# Mutating an antibody against a pentacotripeptide-repeat protein

The target is the pentacotripeptide-repeat region of a PRORP domain-containing protein from Pentapetalae. Its site is mostly helical, mixing charged side chains with nonpolar patches.

Target sequence: MVEGYRSNGKMEAAREVFEAMPQRNFFVWSSMISGYCKKGDVREAKFIFDRIPVRNLVNWNSLISGYAQNGFSEEALKAFGKMQAEGFEPDEVTVVSVLSACAQSGRLDVGKNIHDMLGHKRIKLSQIVLNALVDMSGHSWTVQGGS

Starting antibody Fv: VH: EVQLQQSGPELVQPGASVKISCKTSGYSFNDDVIHWVKQSHGKSLEWIGGIDLDDGETSYKQSFKDKATLTVDKSSSTAYMELNSLTSEDSAVYYCATEDFDYWGQGTLVTVSA VL: DILLTQSPAILSVSPGERVSFSCRASQSVGSNLHWFQQRINGSPRLLIEYVMIPRSGIPSRFSGSGSGTDFTLTINSVESEDIADYYCQQSKADPLTFGSGTKLEIK

Co-folded model of the target and the binder:
């Protein structure tokens, strides 16, 4: 239900339904976060995120991806750090979002260090993650290599 | 742009009280905690406590519970720390800082002299 | 309280050398470990948060590593502007605690 209201003009309706709910399951929380992020309203997404009673990895990934998609690279990296500090292990979605944030901000060294750290944790690298790594390296080489 | 501006240096007598201010600007006030940190001359940093700027909820290191009182004035975006019953051991630089320690005040020197 | 022990108390190196600062926690802090620089007469400055994530604007010569109880801050090629005291800080548990500090000197 909330998922169907994430379009720009429908986020107000989705919020009204969300606020009227007596209880909210975890997918409702993540849908609202994603909807605000697609609208570019990361402040409202963070407000929803902060209200989650017990967070899960999907909630964290929604916030991190939202920050990365909207050009808030520093916030994405900080959220990644906080997620791990709270005991959540990154997955493929986390890695793609974080590497995208590093590429957007020109912080190749940070992206490489994060990738190396994740290799030590033996996170399975999918084709999606491998493609993101190649993309980051290509963008950063043209910027960092000084050609 | 976030700034934390602290009140100026204090020279006080033993047994007195002092109240240090930390005015915040350019940062989201509603959900942040302001931390207070002590640094005695030539020594490390020591966390005193923190205060939630929205609801005024405090936490203290046990050793400072009877020494420091943290308050907030929401209308002026200003956090305060009051130190009571001052002794020479309270002579230090005192800092305020944002919740994640991203931003620090310039420090307030308190000198307690006989 | 979680005690953070930094060693050595003083590091003295030549310009351009690689230097490493050690921080050891009395119990696991996971990745809740952060590094600060404090130049003479200055306020502390957050360098690296959550072990390895540098703040925006921190030179790339600074990096962090470690987990659990053992943590390292590294400067790959020391510059004269790096003369400062360096502190680790844990955010795992109240009270928040800082390490004893390591002074960096350039010979």
């Amino acid at each position: 239900m909330v998922e169907g209201y994430r379009s720009n003009g429908k986020m107000e309706a989705a919020r009204e339904v969300f606020e009227a709910m007596p209880q909210r399951n975890f997918f409702v929380w993540s849908s609202m976060i994603s909807g605000y992020c697609k609208k570019g309203d990361v402040r409202e997404a963070k407000f929803i995120f902060d209200r989650i009673p017990v967070r899960n990895l999907v909630n964290w990934n929604s916030l991190i991806s939202g920050y990365a998609q909207n050009g808030f690279s520093e916030e994405a990296l900080k959220a990644f750090g906080k997620m791990q500090a709270e005991g959540f292990e990154p997955d493929e979605v986390t890695v793609v979002s974080v590497l995208s944030a590093c590429a957007q901000s020109g912080r190749l060294d940070v992206g490489k260090n994060i990738h190396d750290m994740l290799g030590h944790k033996r996170i399975k690298l999918s084709q999606i993650v491998l493609n993101a790594l190649v993309d980051m390296s290509g963008h950063s080489w043209t910027v960092q290599g000084g050609s | 742009e976030v700034q934390l501006q602290q009140s100026g240096p204090e020279l006080v007598q033993p047994g007195a009280s002092v109240k240090i201010s930390c005015k915040t600007s350019g940062y989201s006030f509603n959900d942040d905690v302001i931390h207070w940190v002590k640094q005695s001359h030539g020594k490390s940093l020591e966390w005193i406590g923190g205060i939630d700027l929205d609801d005024g909820e405090t936490s203290y290191k046990q050793s400072f519970k009877d020494k420091a009182t943290l308050t907030v004035d929401k209308s002026s975006s200003t956090a305060y720390m009051e130190l009571n019953s001052l002794t020479s051991e309270d002579s230090a630089v005192y800092y305020c800082a944002t919740e994640d320690f991203d931003y620090w005040g310039q420090g307030t020197l308190v000198t307690v002299s006989a | 309280d979680i005690l953070l022990t930094q060693s050595p108390a003083i590091l003295s190196v030549s310009p351009g050398e690689r230097v490493s600062f050690s921080c050891r926690a009395s119990q696991s802090v996971g990745s809740n470990l952060h590094w600060f620089q404090q130049r003479i007469n200055g306020s502390p400055r957050l360098l690296i948060e959550y072990v390895m994530i540098p703040r925006s604007g921190i030179p790339s010569r600074f990096s962090g590593s470690g987990s659990g109880t053992d943590f390292t801050l590294t400067i790959n090629s020391v510059e004269s502007e790096d003369i400062a005291d360096y502190y680790c800080q844990q955010s795992k548990a109240d009270p928040l605690t800082f390490g004893s500090g390591t002074k960096l000197e350039i010979k």

Every structure and outcome here reflects a computed prediction, not a laboratory measurement. Numbering is sequential along each chain. Binder residues carry VH or VL, and all others belong to the target. Each design is made from, and compared with, the best design so far.

## Design 1: VL Glu49Gln, Met52Gly and Ile53Thr

What do these mutations do to predicted binding?

Result: They greatly impair it. No reliable pose emerges. Originally, VL Met52 rests on Ile114 and Met117, and VL Ile53 on Leu77. Stripping away this nonpolar surface probably outweighs any relief of repulsion between VL Glu49 and the target's Glu74.

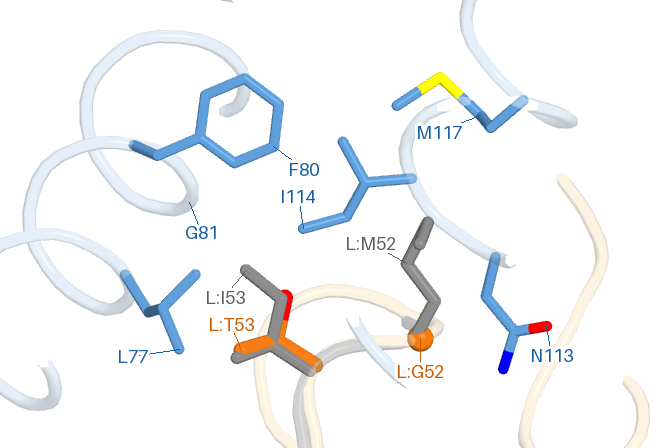
VL Ile53Thr and Met52Gly are overlaid on the earlier pose, with old side chains gray, new ones orange and target residues, including Leu77, Ile114 and Met117, blue. Here and below, any dashes link polar atoms that lie close in one sampled model; the description keeps to bonds found in a majority of the models.

## Design 2: VL Ser31Asn and Met52Val

After these mutations, how well is the antibody expected to bind?

Result: Probably less well than before. VL Asn31 lies against Ala85 but lacks serine's hydrogen bond to that backbone. The shorter VL Val52 loses Ile114 and only grazes Met117. Either loss could matter.

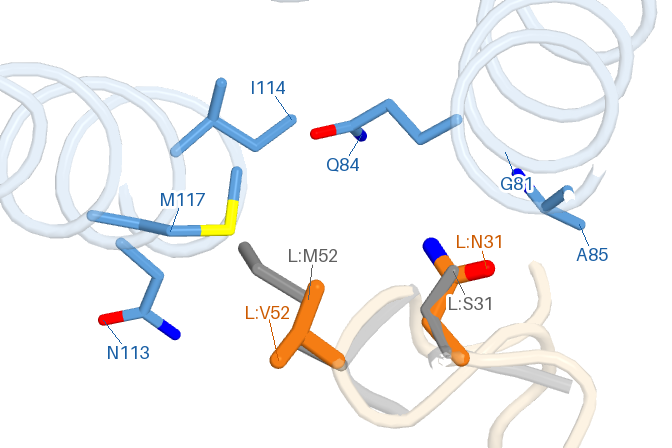
VL Ser31Asn and Met52Val appear with target Gln84, Ala85, Ile114 and Met117.

## Design 3: VH Asp100Asn and VL Asn32Met

Does this pair strengthen the antibody's hold?

Result: No, predicted binding gets much weaker. The antibody cannot be placed with confidence. Neutralizing VH Asp100 removes the charge that pairs with Lys78 and Lys82, while methionine cannot reproduce the hydrogen bond from VL Asn32 to the Ala85 backbone. The two effects cannot be separated.

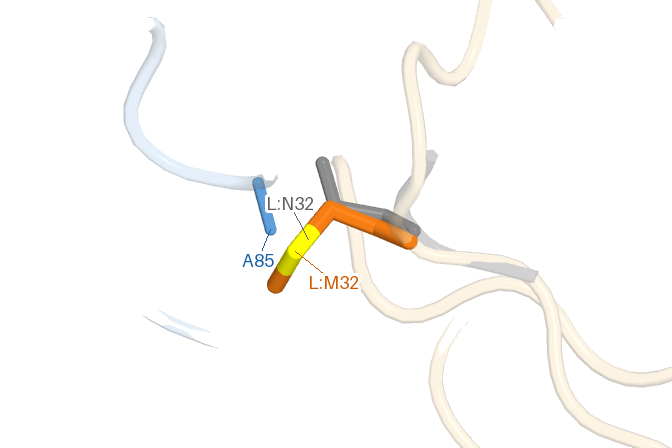
VL Asn32Met is overlaid on the earlier pose beside target Ala85.

## Design 4: VL Met52Asn, Ile53Leu and Arg55His

What is the expected outcome of these mutations?

Result: Probably greatly diminished binding. With no dependable pose, the old contacts are the only guide. VL Asn52 brings a polar group to a nonpolar patch, VL Leu53 changes the shape facing Leu77, and the mostly neutral VL His55 is unlikely to keep arginine's salt bridge to Glu74.

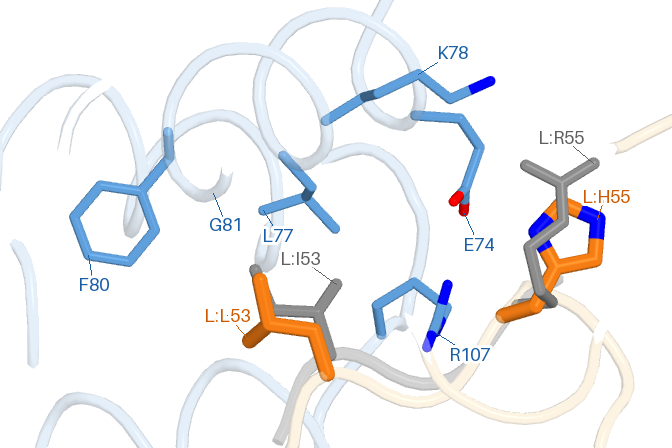
VL Arg55His and Ile53Leu appear with target Glu74, Leu77 and Lys78.

## Design 5: VL Ser31Ala and Pro54Ser

How does this pair affect predicted binding?

Result: It leaves binding about unchanged. VL Ala31 trades a hydrogen bond for packing against Gln84 and Ala85. VL Ser54 does the reverse, giving up Val110 for another hydrogen bond to Arg107. Elsewhere, VL Glu49 gains a salt bridge to Lys78, while VL Met52 leaves Ile114 and Met117. Gains and losses may cancel, and the starting design stays.

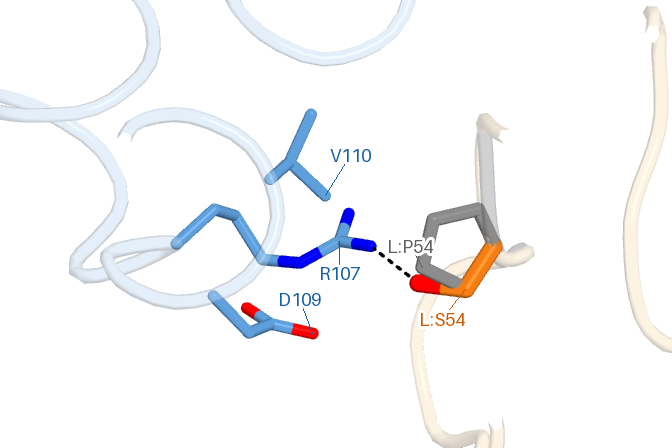
VL Pro54Ser appears with target Arg107, Asp109 and Val110.

## Design 6: VH Phe29Leu and VL Arg55Lys

How well is the antibody expected to bind after these mutations?

Result: Probably better than before. Neither side chain at VH position 29 touches the target steadily. VL Lys55, like arginine, pairs with Glu74 while sitting near the like-charged Lys78. VL Glu49 now packs against Lys78, but the contacts do not clearly explain the gain. Both mutations carry forward.

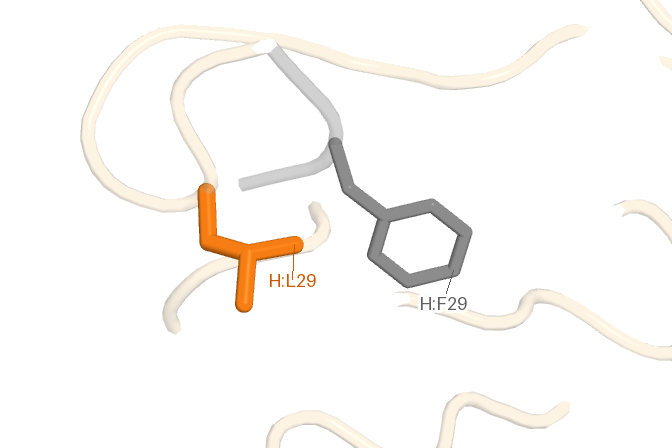
VH Phe29Leu is shown with no target residue near enough to draw.

## Design 7: VH Asn30Asp, VL Ser31Ala and VL Pro54Ser

Do these mutations tighten the hold on the target?

Result: No, modelled binding gets weaker. VH Asp30 makes no lasting contact, VL Ala31 swaps its hydrogen bond for packing on Ala85, and VL Ser54 exchanges Val110 for hydrogen bonds to Arg107 and Asp109. The target's Glu74 loses its salt bridge to VL Lys55 and its hydrogen bond to the VL Ser56 backbone. The loop's rearrangement as a whole may be the cost.

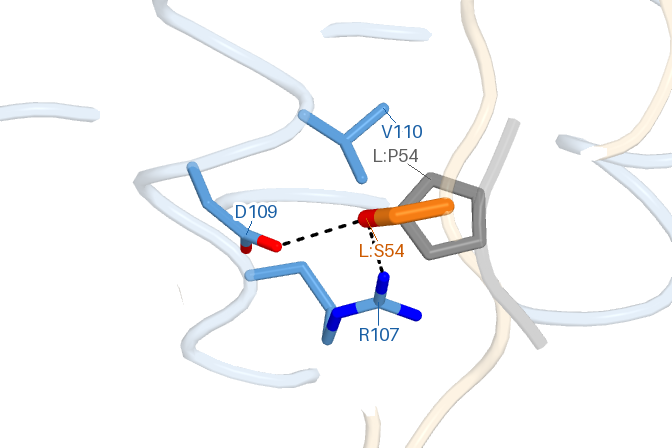
VL Pro54Ser is drawn beside target Arg107, Asp109 and Val110.

## Design 8: VH Ser28Tyr, VH Asn30Ser and VL Ser56Asn

What binding outcome is expected here?

Result: Probably unchanged binding. VH Tyr28 reaches Arg43, packing against it and forming a hydrogen bond, while VH Ser30 stays uninvolved. VL Asn56 keeps the backbone hydrogen bond to Glu74 and adds packing. Extra contacts need not improve a design, and these mutations are not kept.

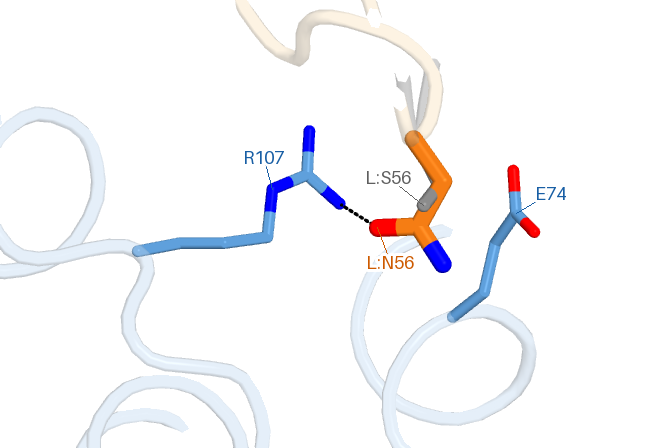
VL Ser56Asn appears with target Glu74 and Arg107.

## Design 9: VH Asp102Glu and VL Ile53Ser

What does this pair do to computed binding?

Result: It impairs binding severely. No convincing complex forms. VH Glu102 retains the charge that pairs with Lys78, but its extra length may spoil the geometry. Small, polar VL Ser53 probably covers Leu77 poorly. Either could be responsible.

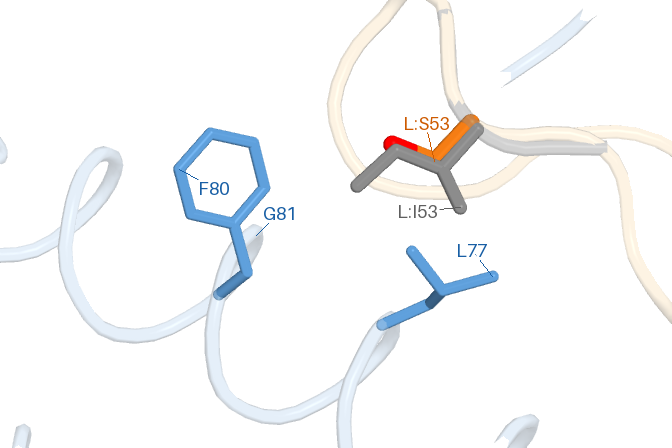
VL Ile53Ser is overlaid on the earlier pose near target Leu77, Phe80 and Gly81.

## Design 10: VH Asn30Asp, VL Ser31Arg and VL Glu49Lys

With these mutations, how well is the antibody predicted to bind?

Result: Probably far less well. Its placement becomes uncertain. VL Lys49 would put a positive charge beside Lys78, and VL Arg31 would need room where a small serine meets the Ala85 backbone. Repulsion and crowding are plausible causes, though VH Asp30 may contribute.

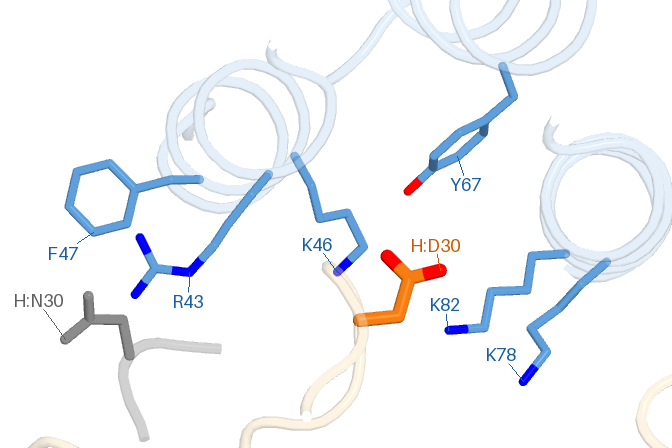
VH Asn30Asp is overlaid on the earlier pose with target residues including Arg43, Lys46 and Tyr67.

## Design 11: VL Ser31Ala, Met52Pro and Pro54Ser

Does this combination strengthen binding?

Result: No, binding is predicted to weaken. VL Ala31 loses the hydrogen bond and only brushes Ala85. VL Ser54 again trades Val110 for bonding to Arg107. VL Pro52 touches Asn113, as methionine does in the best design so far, and adds Met117. Proline may strain the loop, but the contacts leave the cause open.

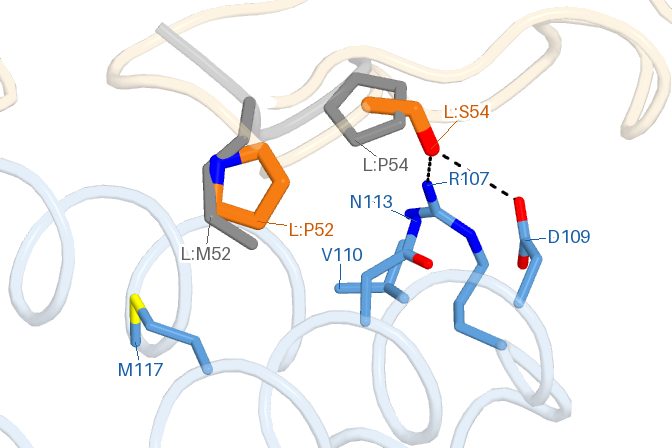
VL Pro54Ser and Met52Pro appear with target Arg107, Val110, Asn113 and Met117.

## Design 12: VH Ser28Val, VH Asp31Glu and VL Tyr50His

What outcome is expected from these mutations?

Result: Probably much diminished binding. No pose is trustworthy. Neither VH position has a steady contact beforehand, so suspicion falls on VL Tyr50, which lies across Gly81, Lys82 and Ala85. Glycine and alanine leave a shallow surface that may suit tyrosine better than the smaller, more polar histidine.

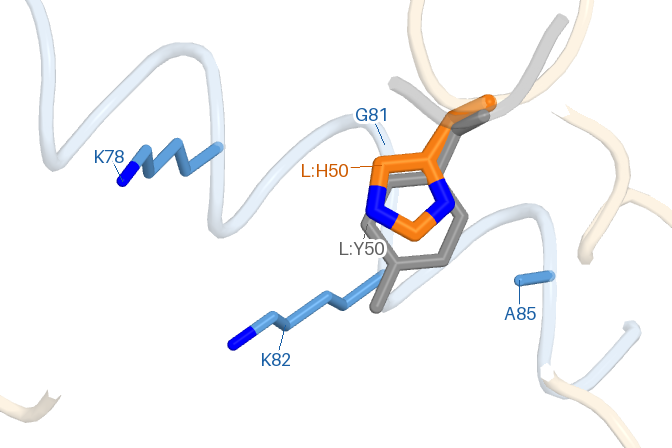
VL Tyr50His appears with target Lys78, Gly81, Lys82 and Ala85.

## Design 13: VH Glu99Thr, VL Gly30Leu and VL Ser31Ala

How do these mutations change predicted binding?

Result: They enhance it. VL Ala31 replaces serine's hydrogen bond with packing on Gln84 and Ala85, and VL Leu30 newly skims both, along with Gly87. VH position 99 has no steady contact before or after. VL Ser56 gains packing on Glu74 and VL Ser60 on Asp109. The target's Glu74 loses both its unfavorable neighbor VL Glu49 and its salt bridge to VL Lys55.

Earlier combinations containing VL Ser31Ala bring no gain, so its new partners probably matter. All three mutations carry forward.

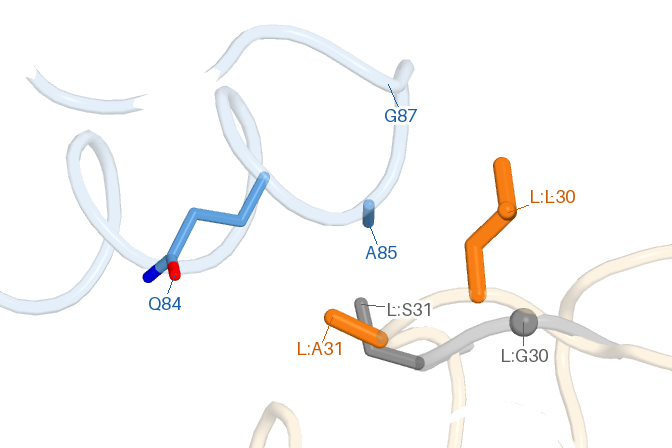
VL Ser31Ala and Gly30Leu appear with target Gln84, Ala85 and Gly87.

## Design 14: VH Tyr27Asp, VL Tyr50Arg and VL Ile53Phe

Does the antibody hold on more firmly with these mutations?

Result: No, modelled binding gets far weaker. The complex has no reliable arrangement. VL Arg50 replaces an aromatic ring with a positive charge near Lys82, and VL Phe53 may be too bulky against Leu77. VH Tyr27 has no steady target contact, but losing it could unsettle its loop.

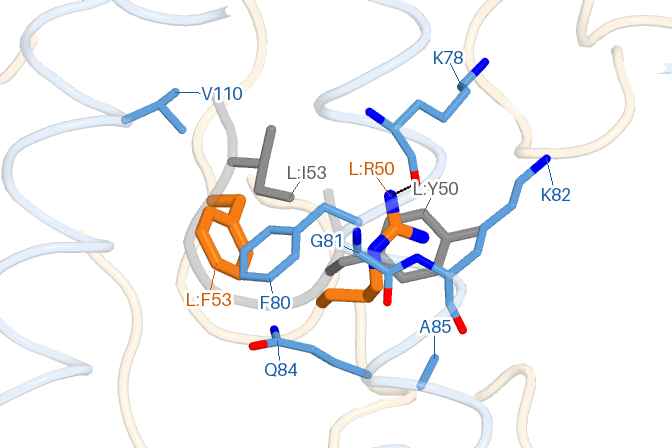
VL Tyr50Arg and Ile53Phe appear with target Lys78, Phe80, Gly81, Lys82 and Ala85.

## What the target wants

The best overall is design 13, carrying VH Phe29Leu and Glu99Thr with VL Gly30Leu, Ser31Ala and Arg55Lys. Its predicted binding is far better than the start's, with moderate confidence in the interface, where VH Leu29 now rests against Arg43.

Final sequence: VH: EVQLQQSGPELVQPGASVKISCKTSGYSLNDDVIHWVKQSHGKSLEWIGGIDLDDGETSYKQSFKDKATLTVDKSSSTAYMELNSLTSEDSAVYYCATTDFDYWGQGTLVTVSA VL: DILLTQSPAILSVSPGERVSFSCRASQSVLANLHWFQQRINGSPRLLIEYVMIPKSGIPSRFSGSGSGTDFTLTINSVESEDIADYYCQQSKADPLTFGSGTKLEIK

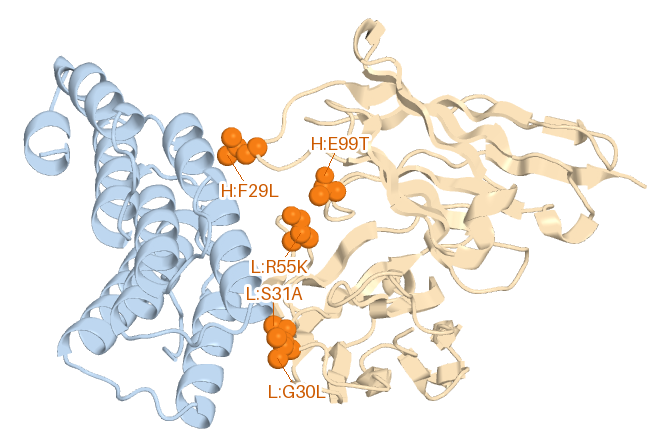
The final complex shows the target in pale blue, the binder in pale orange and side chains that differ from the start as orange spheres.

The predictions favor a nonpolar core: aromatic VL Tyr50 over Gly81, Lys82 and Ala85, long VL Met52 against Asn113, Ile114 and Met117, and branched VL Ile53 on Leu77. Beside it, VL Pro54 covers Val110 while its backbone bonds to Arg107. They also favor acidic VH Asp100 facing Lys78 and Lys82, VH Asp102 facing Lys78, a small residue at VL position 31, and VL Asn32 bonding to the Ala85 backbone.

They disfavor shrinking or reshaping that core, making it polar, disturbing the aspartates, or adding positive charge at VL positions 49 and 50, near the target's lysines. Because every design combines mutations, each preference remains an inference.